# Fitting a nanobody to PqqD

A helical phenylalanine sits among small hydrophobic residues on the target, with arginines and a glutamate nearby. The target is PqqD, the peptide chaperone of bacterial pyrroloquinoline quinone biosynthesis, and the binder is a 126-residue nanobody. Structures and outcomes alike come from computational prediction, not measurement.

Target sequence: MSAVSPDNRPRLAPKARLRWDRKAARYMLLYPERGLVLNATAADVVQLCTGEHTVGVIVERLTAKYAAQPREAIEQEVLTFLTRMAERGLIRNGDD

Starting nanobody: DVQLVESGGGLVQAGGSLRVSCAASGRTSDLDVMGWFRQAPGKEREFVAAIRLSTGNTYYADSVKGRFTISRDSAKNTVYLQMNSLKPEDTAVYYCAADELHILINSPSLREAEYWGQGTQVTVSS

Backbone model:
């Protein structure tokens, strides 16, 4: 998936797992090659990457949570993040 | 892995300007977020500025907006922080931070970054 669109339904790839690191008090995305630190907002998005939600729905939920931020900025950041995840094989799209 | 080295810190009078740099080396091709935090003695690290490398979008703390500018030289994996109209309260150690997967929608977003530099001292005298 080279670019992610609002109609896609992202799902975390089978090789990847979201885990809370209690010692560091932060989320990690774990996969066989390594772990990656996620900030809290990125973790919120990954938790919604179940294949059940469109990117549009994910953006709307983040907009409700981060109401002080312009929706367009949130959408651009979410699409960029999901595209980078897809390029690394960490998410896939059932509708693509 | 990734190493971040800050440079360009120093002593400057209030109202003056200073430019600090952060050079990234190692496995830098996966980086997509770089930015700056600062820490005054006895205080927590405070977000200053960040840039999304793939889009060029920039983010600033309210306390520096309009005075500081973050920019990138992608050919050298270096980010810069141009600091104008400096105040004594800007005195701090300035730390470069970088991450591969981040969402930048609020000021503290980069606090959880994976990679950090050693810091460069900026001192603003009155």
């Amino acid at each position: 998936m080279s670019a992610v669109s609002p109609d896609n339904r992202p799902r975390l790839a089978p090789k990847a797992r979201l885990r809370w690191d209690r010692k560091a008090a932060r989320y990690m995305l774990l996969y066989p090659e390594r772990g990656l630190v996620l900030n809290a907002t990125a973790a919120d998005v990954v938790q919604l990457c179940t294949g059940e939600h469109t990117v549009g729905v994910i953006v709307e939920r983040l907009t409700a949570k981060y109401a002080a931020q312009p929706r367009e900025a949130i959408e651009q950041e979410v699409l960029t993040f999901l595209t980078r995840m897809a390029e690394r094989g960490l998410i896939r799209n059932g509708d693509d | 892995d990734v190493q971040l080295v800050e440079s360009g810190g120093g002593l400057v009078q209030a109202g003056g300007s200073l430019r600090v740099s952060c050079a990234a080396s190692g496995r830098t091709s996966d980086l997509d977020v770089m930015g700056w935090f600062r820490q005054a003695p006895g205080k927590e690290r405070e977000f200053v500025a960040a840039i999304r490398l793939s889009t060029g979008n920039t983010y600033y703390a309210d306390s520096v907006k309009g005075r500081f500018t973050i920019s990138r030289d992608s050919a050298k994996n270096t980010v810069y922080l141009q600091m104008n109209s400096l105040k004594p309260e800007d005195t701090a150690v300035y730390y470069c931070a970088a991450d591969e997967l981040h969402i930048l929608i609020n000021s503290p977003s980069l606090r959880e970054a994976e990679y950090w530099g050693q810091g460069t001292q900026v001192t603003v005298s009155s």

Numbering runs sequentially along each chain, with no antibody scheme. The binder's CDR3 lays L101 and I103 against that phenylalanine, F81, while CDR1 faces the target's arginines and CDR2 meets its E77.

## L31F and R52Y

Binder L31 in CDR1 grazes target R84, while R52 in CDR2 salt-bridges target E77 and rests on T80. The mutant ranks worse than the start. It cannot be placed reliably; the lost positive charge is a plausible cause, but neither swap is isolated.

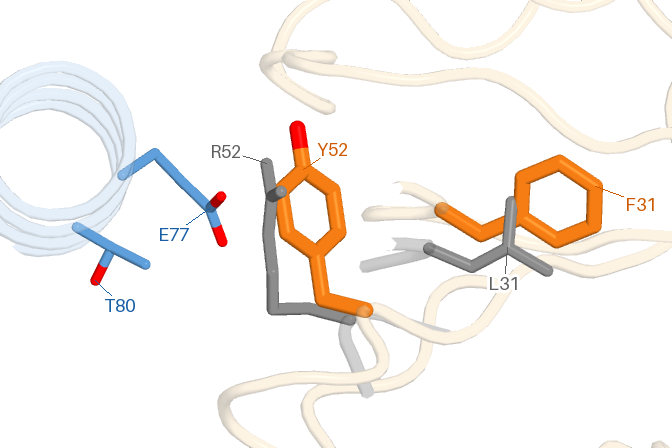
R52Y and L31F with target E77 and T80, showing old side chains in gray, new ones in orange and target residues in blue. These views use one predicted model apiece and draw its polar contacts as dashes; only those that persist from model to model count as bonds in the text.

## H102M

Binder H102 in CDR3 lies against target N39. Methionine is predicted to be beneficial and joins the running best. It keeps that contact, while small gains and losses elsewhere offer no clear explanation.

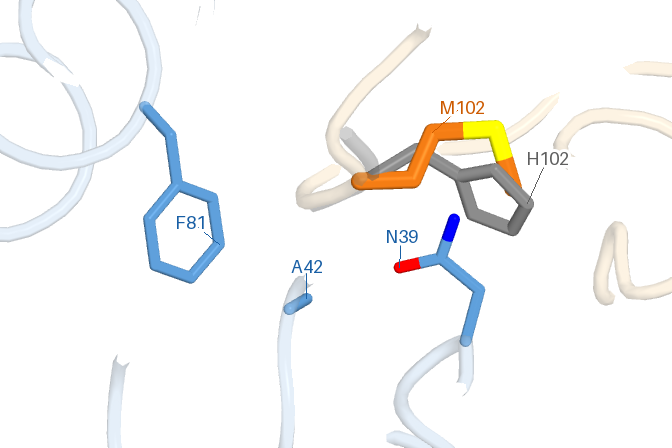
H102M with target N39, A42 and F81.

## I103T and E112F

In CDR3, I103 hydrogen-bonds through its backbone to target N39 and nestles among T41, A42, V45, E77 and F81. Binder E112 meets target R26, N39 and A40. The pair comes out behind in the prediction. Threonine adds hydrogen bonds but loses V45 and E77, and phenylalanine retains only R26. Either a more polar pocket residue or the loss of E112's hydrogen bonds could be responsible.

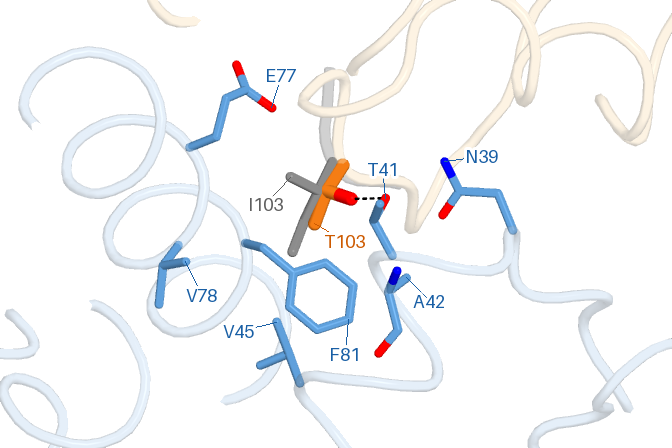
I103T among target N39, T41, A42, V45 and F81.

## E100P and I105Y

Also in CDR3, E100 salt-bridges target R34 and R88, and I105 touches target T41, Y66, I74 and E77. These swaps are predicted to impair binding. Tyrosine keeps similar neighbors, but proline forfeits both salt bridges, and binder D30 loses its own to R88. I suspect the lost charge pairing.

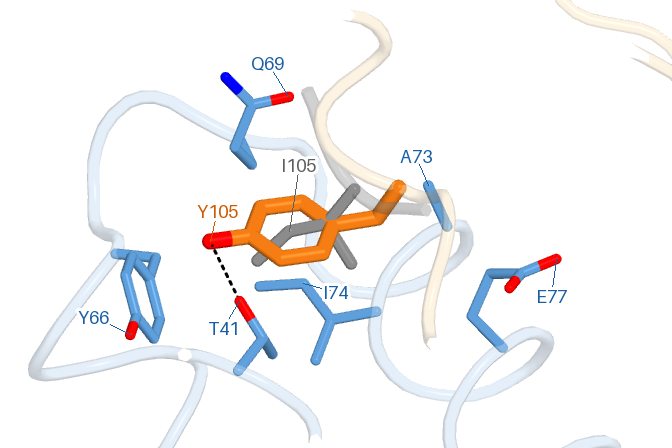
I105Y with target T41, Y66, Q69, I74 and E77.

## L101G

Binder L101 spreads across target L36, F81, R84, M85 and R88. Removing its side chain ranks better, and glycine is carried forward. G101 makes a backbone-to-backbone hydrogen bond with target N39, so its flexibility may let the loop settle in a way that outweighs the lost packing.

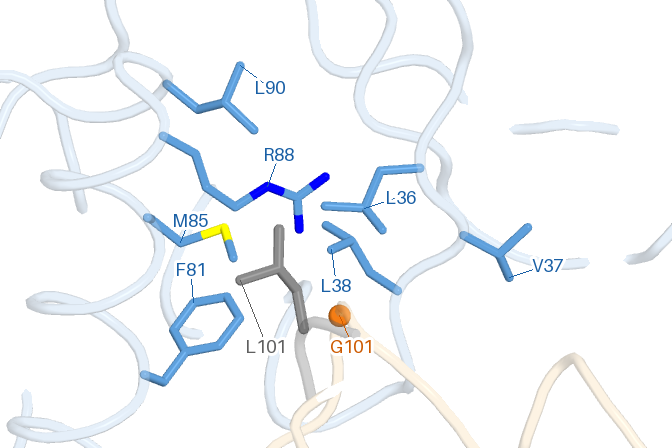
L101G with target L36, F81, M85 and R88.

## I103K

Binder I103 now occupies a pocket of target T41, A42, V45, V78 and F81. Lysine is predicted to be strongly deleterious. No dependable pose emerges, probably because burying a charge among these largely nonpolar residues is costly.

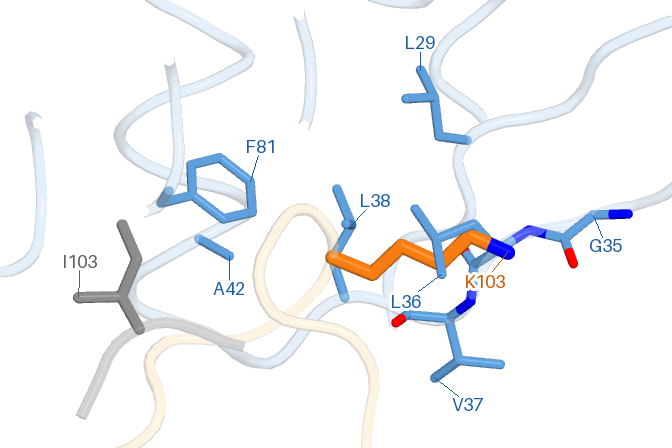
I103K laid onto the earlier design's pose, with target L36, L38, A42 and F81.

## D32Y and N57R

Binder D32 in CDR1 salt-bridges target R84, and N57 in CDR2 brushes target Q76. This mutant ranks far worse. Tyrosine lies against target T80 and R84, and arginine pairs with E77, but binder R52, I103 and E112 each lose some packing. The new salt bridge apparently cannot repay the losses.

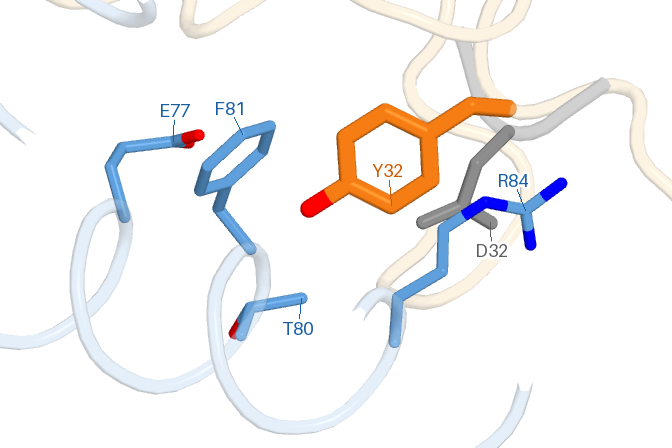
D32Y with target E77, T80, F81 and R84.

## Y59F, I103E and E112T

Binder Y59 in CDR2 hydrogen-bonds to target E77, I103 fills the pocket, and E112 contacts target R26 and N39. The trio falls far behind in the prediction, with no trustworthy placement. As with lysine, a charge in the pocket is the likely trouble, though losing the tyrosine hydroxyl or shortening residue 112 may contribute.

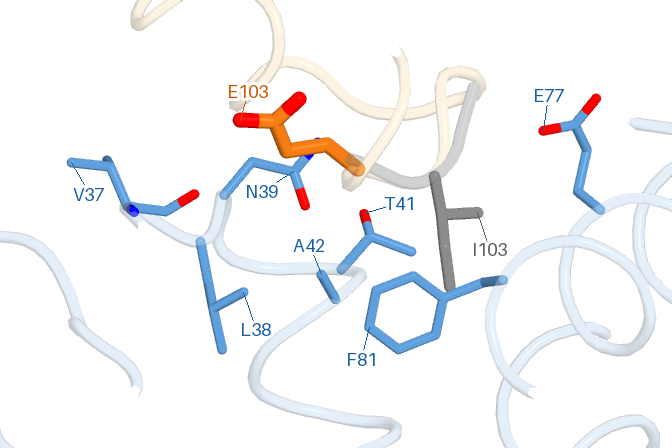
I103E with target N39, T41, A42, E77 and F81.

## I103V, L104I and P108A

Beside the pocket-filling I103, binder L104 holds target E77 through packing and a backbone hydrogen bond; P108, further along CDR3, has no stable contact. Together the swaps are predicted to improve binding, and all enter the running best. Valine keeps target T41, A42 and F81 and adds a backbone hydrogen bond to T41. I104 preserves leucine's contacts, and A108 stays free. The loop may fit more comfortably, but no single swap can claim the gain.

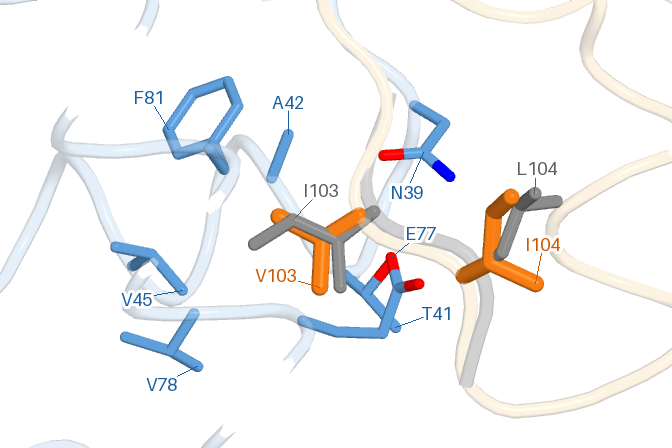
I103V and L104I with target N39, T41, A42, E77 and F81.

## T55S

Binder T55 in CDR2 only skims target T80. Serine is predicted to be neutral, so threonine stays. The new residue makes no lasting contact, as suits a peripheral position, although binder D30 loses a backbone hydrogen bond to target R84.

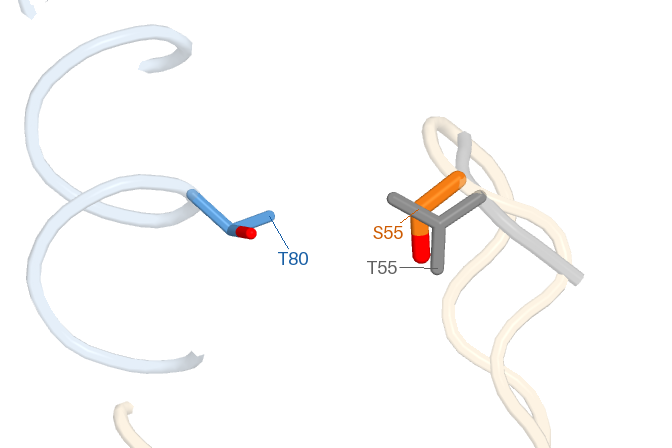
T55S beside target T80.

## D32Y and S54V

Binder D32 rests against target R84, and S54 in CDR2 just reaches target T80. The combination is predicted to be strongly deleterious. Tyrosine again covers T80 and R84, while valine finds no steady partner. Both mutants carrying D32Y fare badly, suggesting that a bulky neutral ring suits this spot poorly, though it is never tested alone.

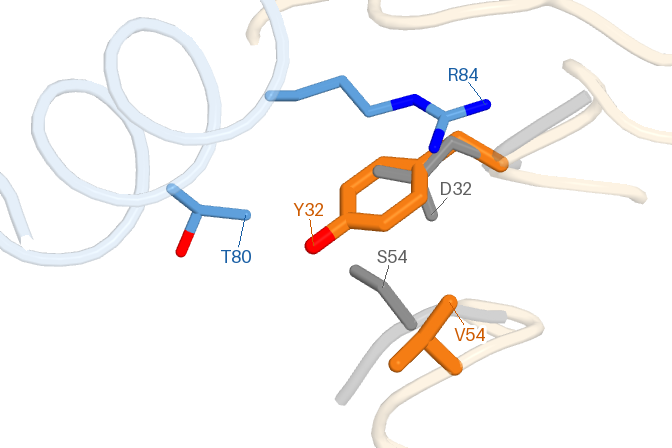
D32Y and S54V with target T80 and R84.

## D30L and S109Y

Binder D30 in CDR1 salt-bridges target R34 and R88, while the backbone of S109 in CDR3 hydrogen-bonds to target N39. The mutant ranks far below the running best. Leucine still touches R88 but cannot pair with its charge, and tyrosine trades the N39 bond for contact with target Y66. Either polar loss could matter.

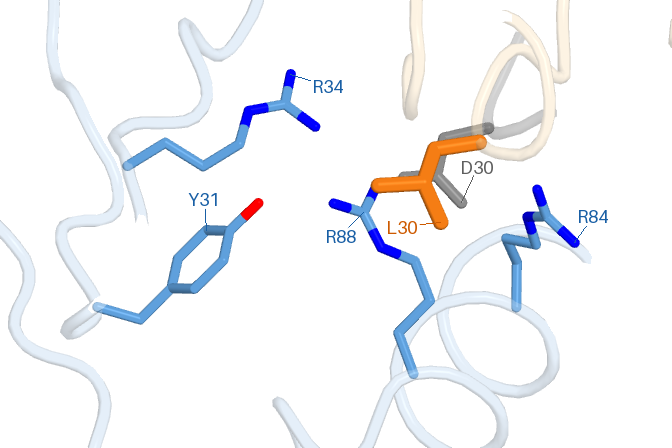
D30L with target Y31, R34, R84 and R88.

## R52K

Binder R52 pairs with target E77 and leans on T80. This conservative swap ranks worse. Lysine keeps both interactions, so the contacts do not explain it; perhaps arginine's flat guanidinium offers better geometry.

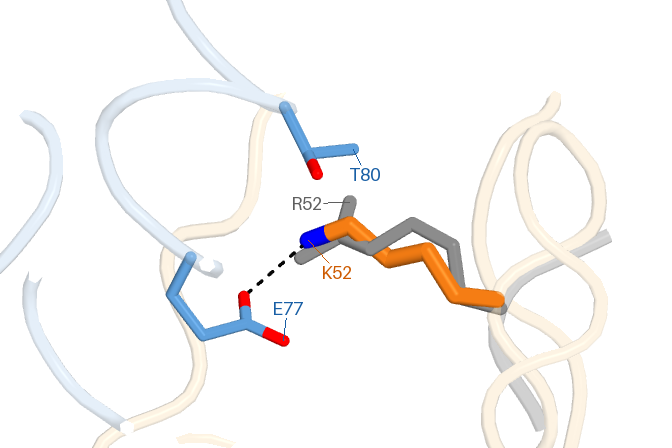
R52K with target E77 and T80.

## D30W and E114V

Binder D30 bridges target R34 and R88, and E114 in CDR3 touches target V37. The pair comes out ahead in the prediction and becomes the running best. Tryptophan spreads over target R34, L36, R88 and L90, valine keeps V37, and binder G101 and E112 gain hydrogen bonds to target N39. Binder E100 exchanges its R88 salt bridge for a backbone hydrogen bond. A broad indole may cover enough surface to repay the lost charge where leucine does not, though the partner swaps confound that comparison.

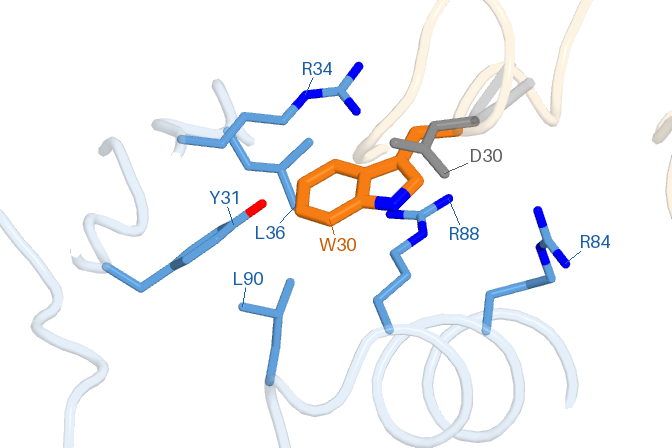
D30W with target R34, L36, R88 and L90.

## V103L and N106F

Binder V103 sits against target T41, A42 and F81, and N106 in CDR3 lightly touches target Q69. These swaps are predicted to impair binding. Leucine reaches target V45, E77 and V78 but leaves T41, and phenylalanine meets Y66 and Q69. Meanwhile binder G101 loses its N39 bond and I104 its packing against E77, so the added bulk may displace the loop.

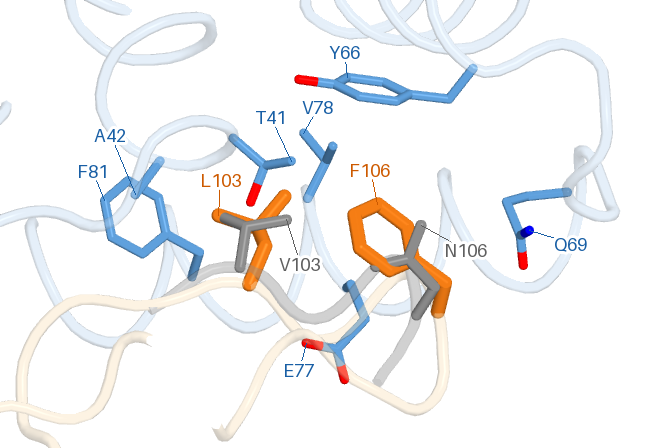
V103L and N106F with target T41, A42, Y66, Q69 and F81.

## I104R

Binder I104 lies against target E77 and hydrogen-bonds to it through the backbone. Arginine ranks worse, despite keeping both contacts and adding a salt bridge. The contacts leave this unexplained, although binder R52 already pairs with E77 and might compete.

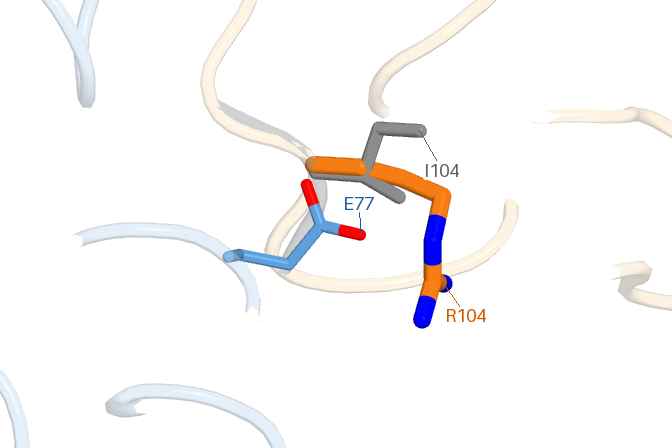
I104R beside target E77.

## The design with D30W, L101G, H102M, I103V, L104I, P108A and E114V

These swaps make up the overall best, which ranks far better than the start and has a confidently predicted interface.

Final nanobody: DVQLVESGGGLVQAGGSLRVSCAASGRTSWLDVMGWFRQAPGKEREFVAAIRLSTGNTYYADSVKGRFTISRDSAKNTVYLQMNSLKPEDTAVYYCAADEGMVIINSASLREAVYWGQGTQVTVSS

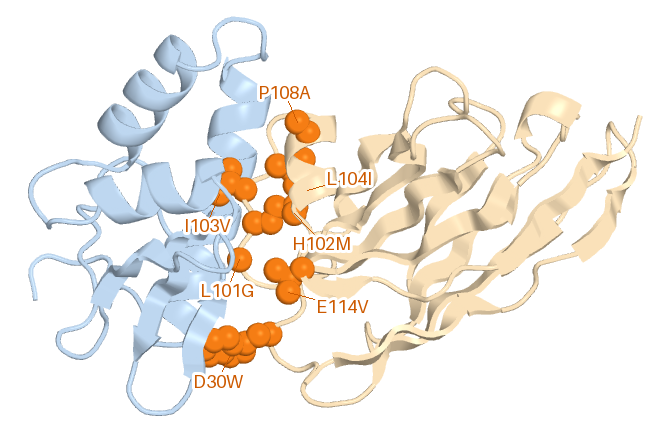
The final complex, with the target pale blue, the binder pale orange and side chains that differ from the start as orange spheres.

The predictions favor a CDR3 whose backbone hydrogen-bonds to target N39 and E77. On the binder, that goes with glycine at 101, methionine at 102, a compact branched hydrophobe at 103 against target F81, and aliphatic residues at 104 and 105. Around this core, they favor keeping binder R52 and Y59 on target E77, binder D32 and E100 by the target's arginines, and binder E112 on target N39. Tryptophan at 30, alongside valine at 114, appears to suit the target's arginine and leucine patch.

They disfavor mutants with charged or polar residues at 103, tyrosine at 32, lysine at 52 or arginine at 104. Extra bulk or another salt bridge does not ensure a better rank, especially when it comes at the cost of the loop's backbone hydrogen bonds.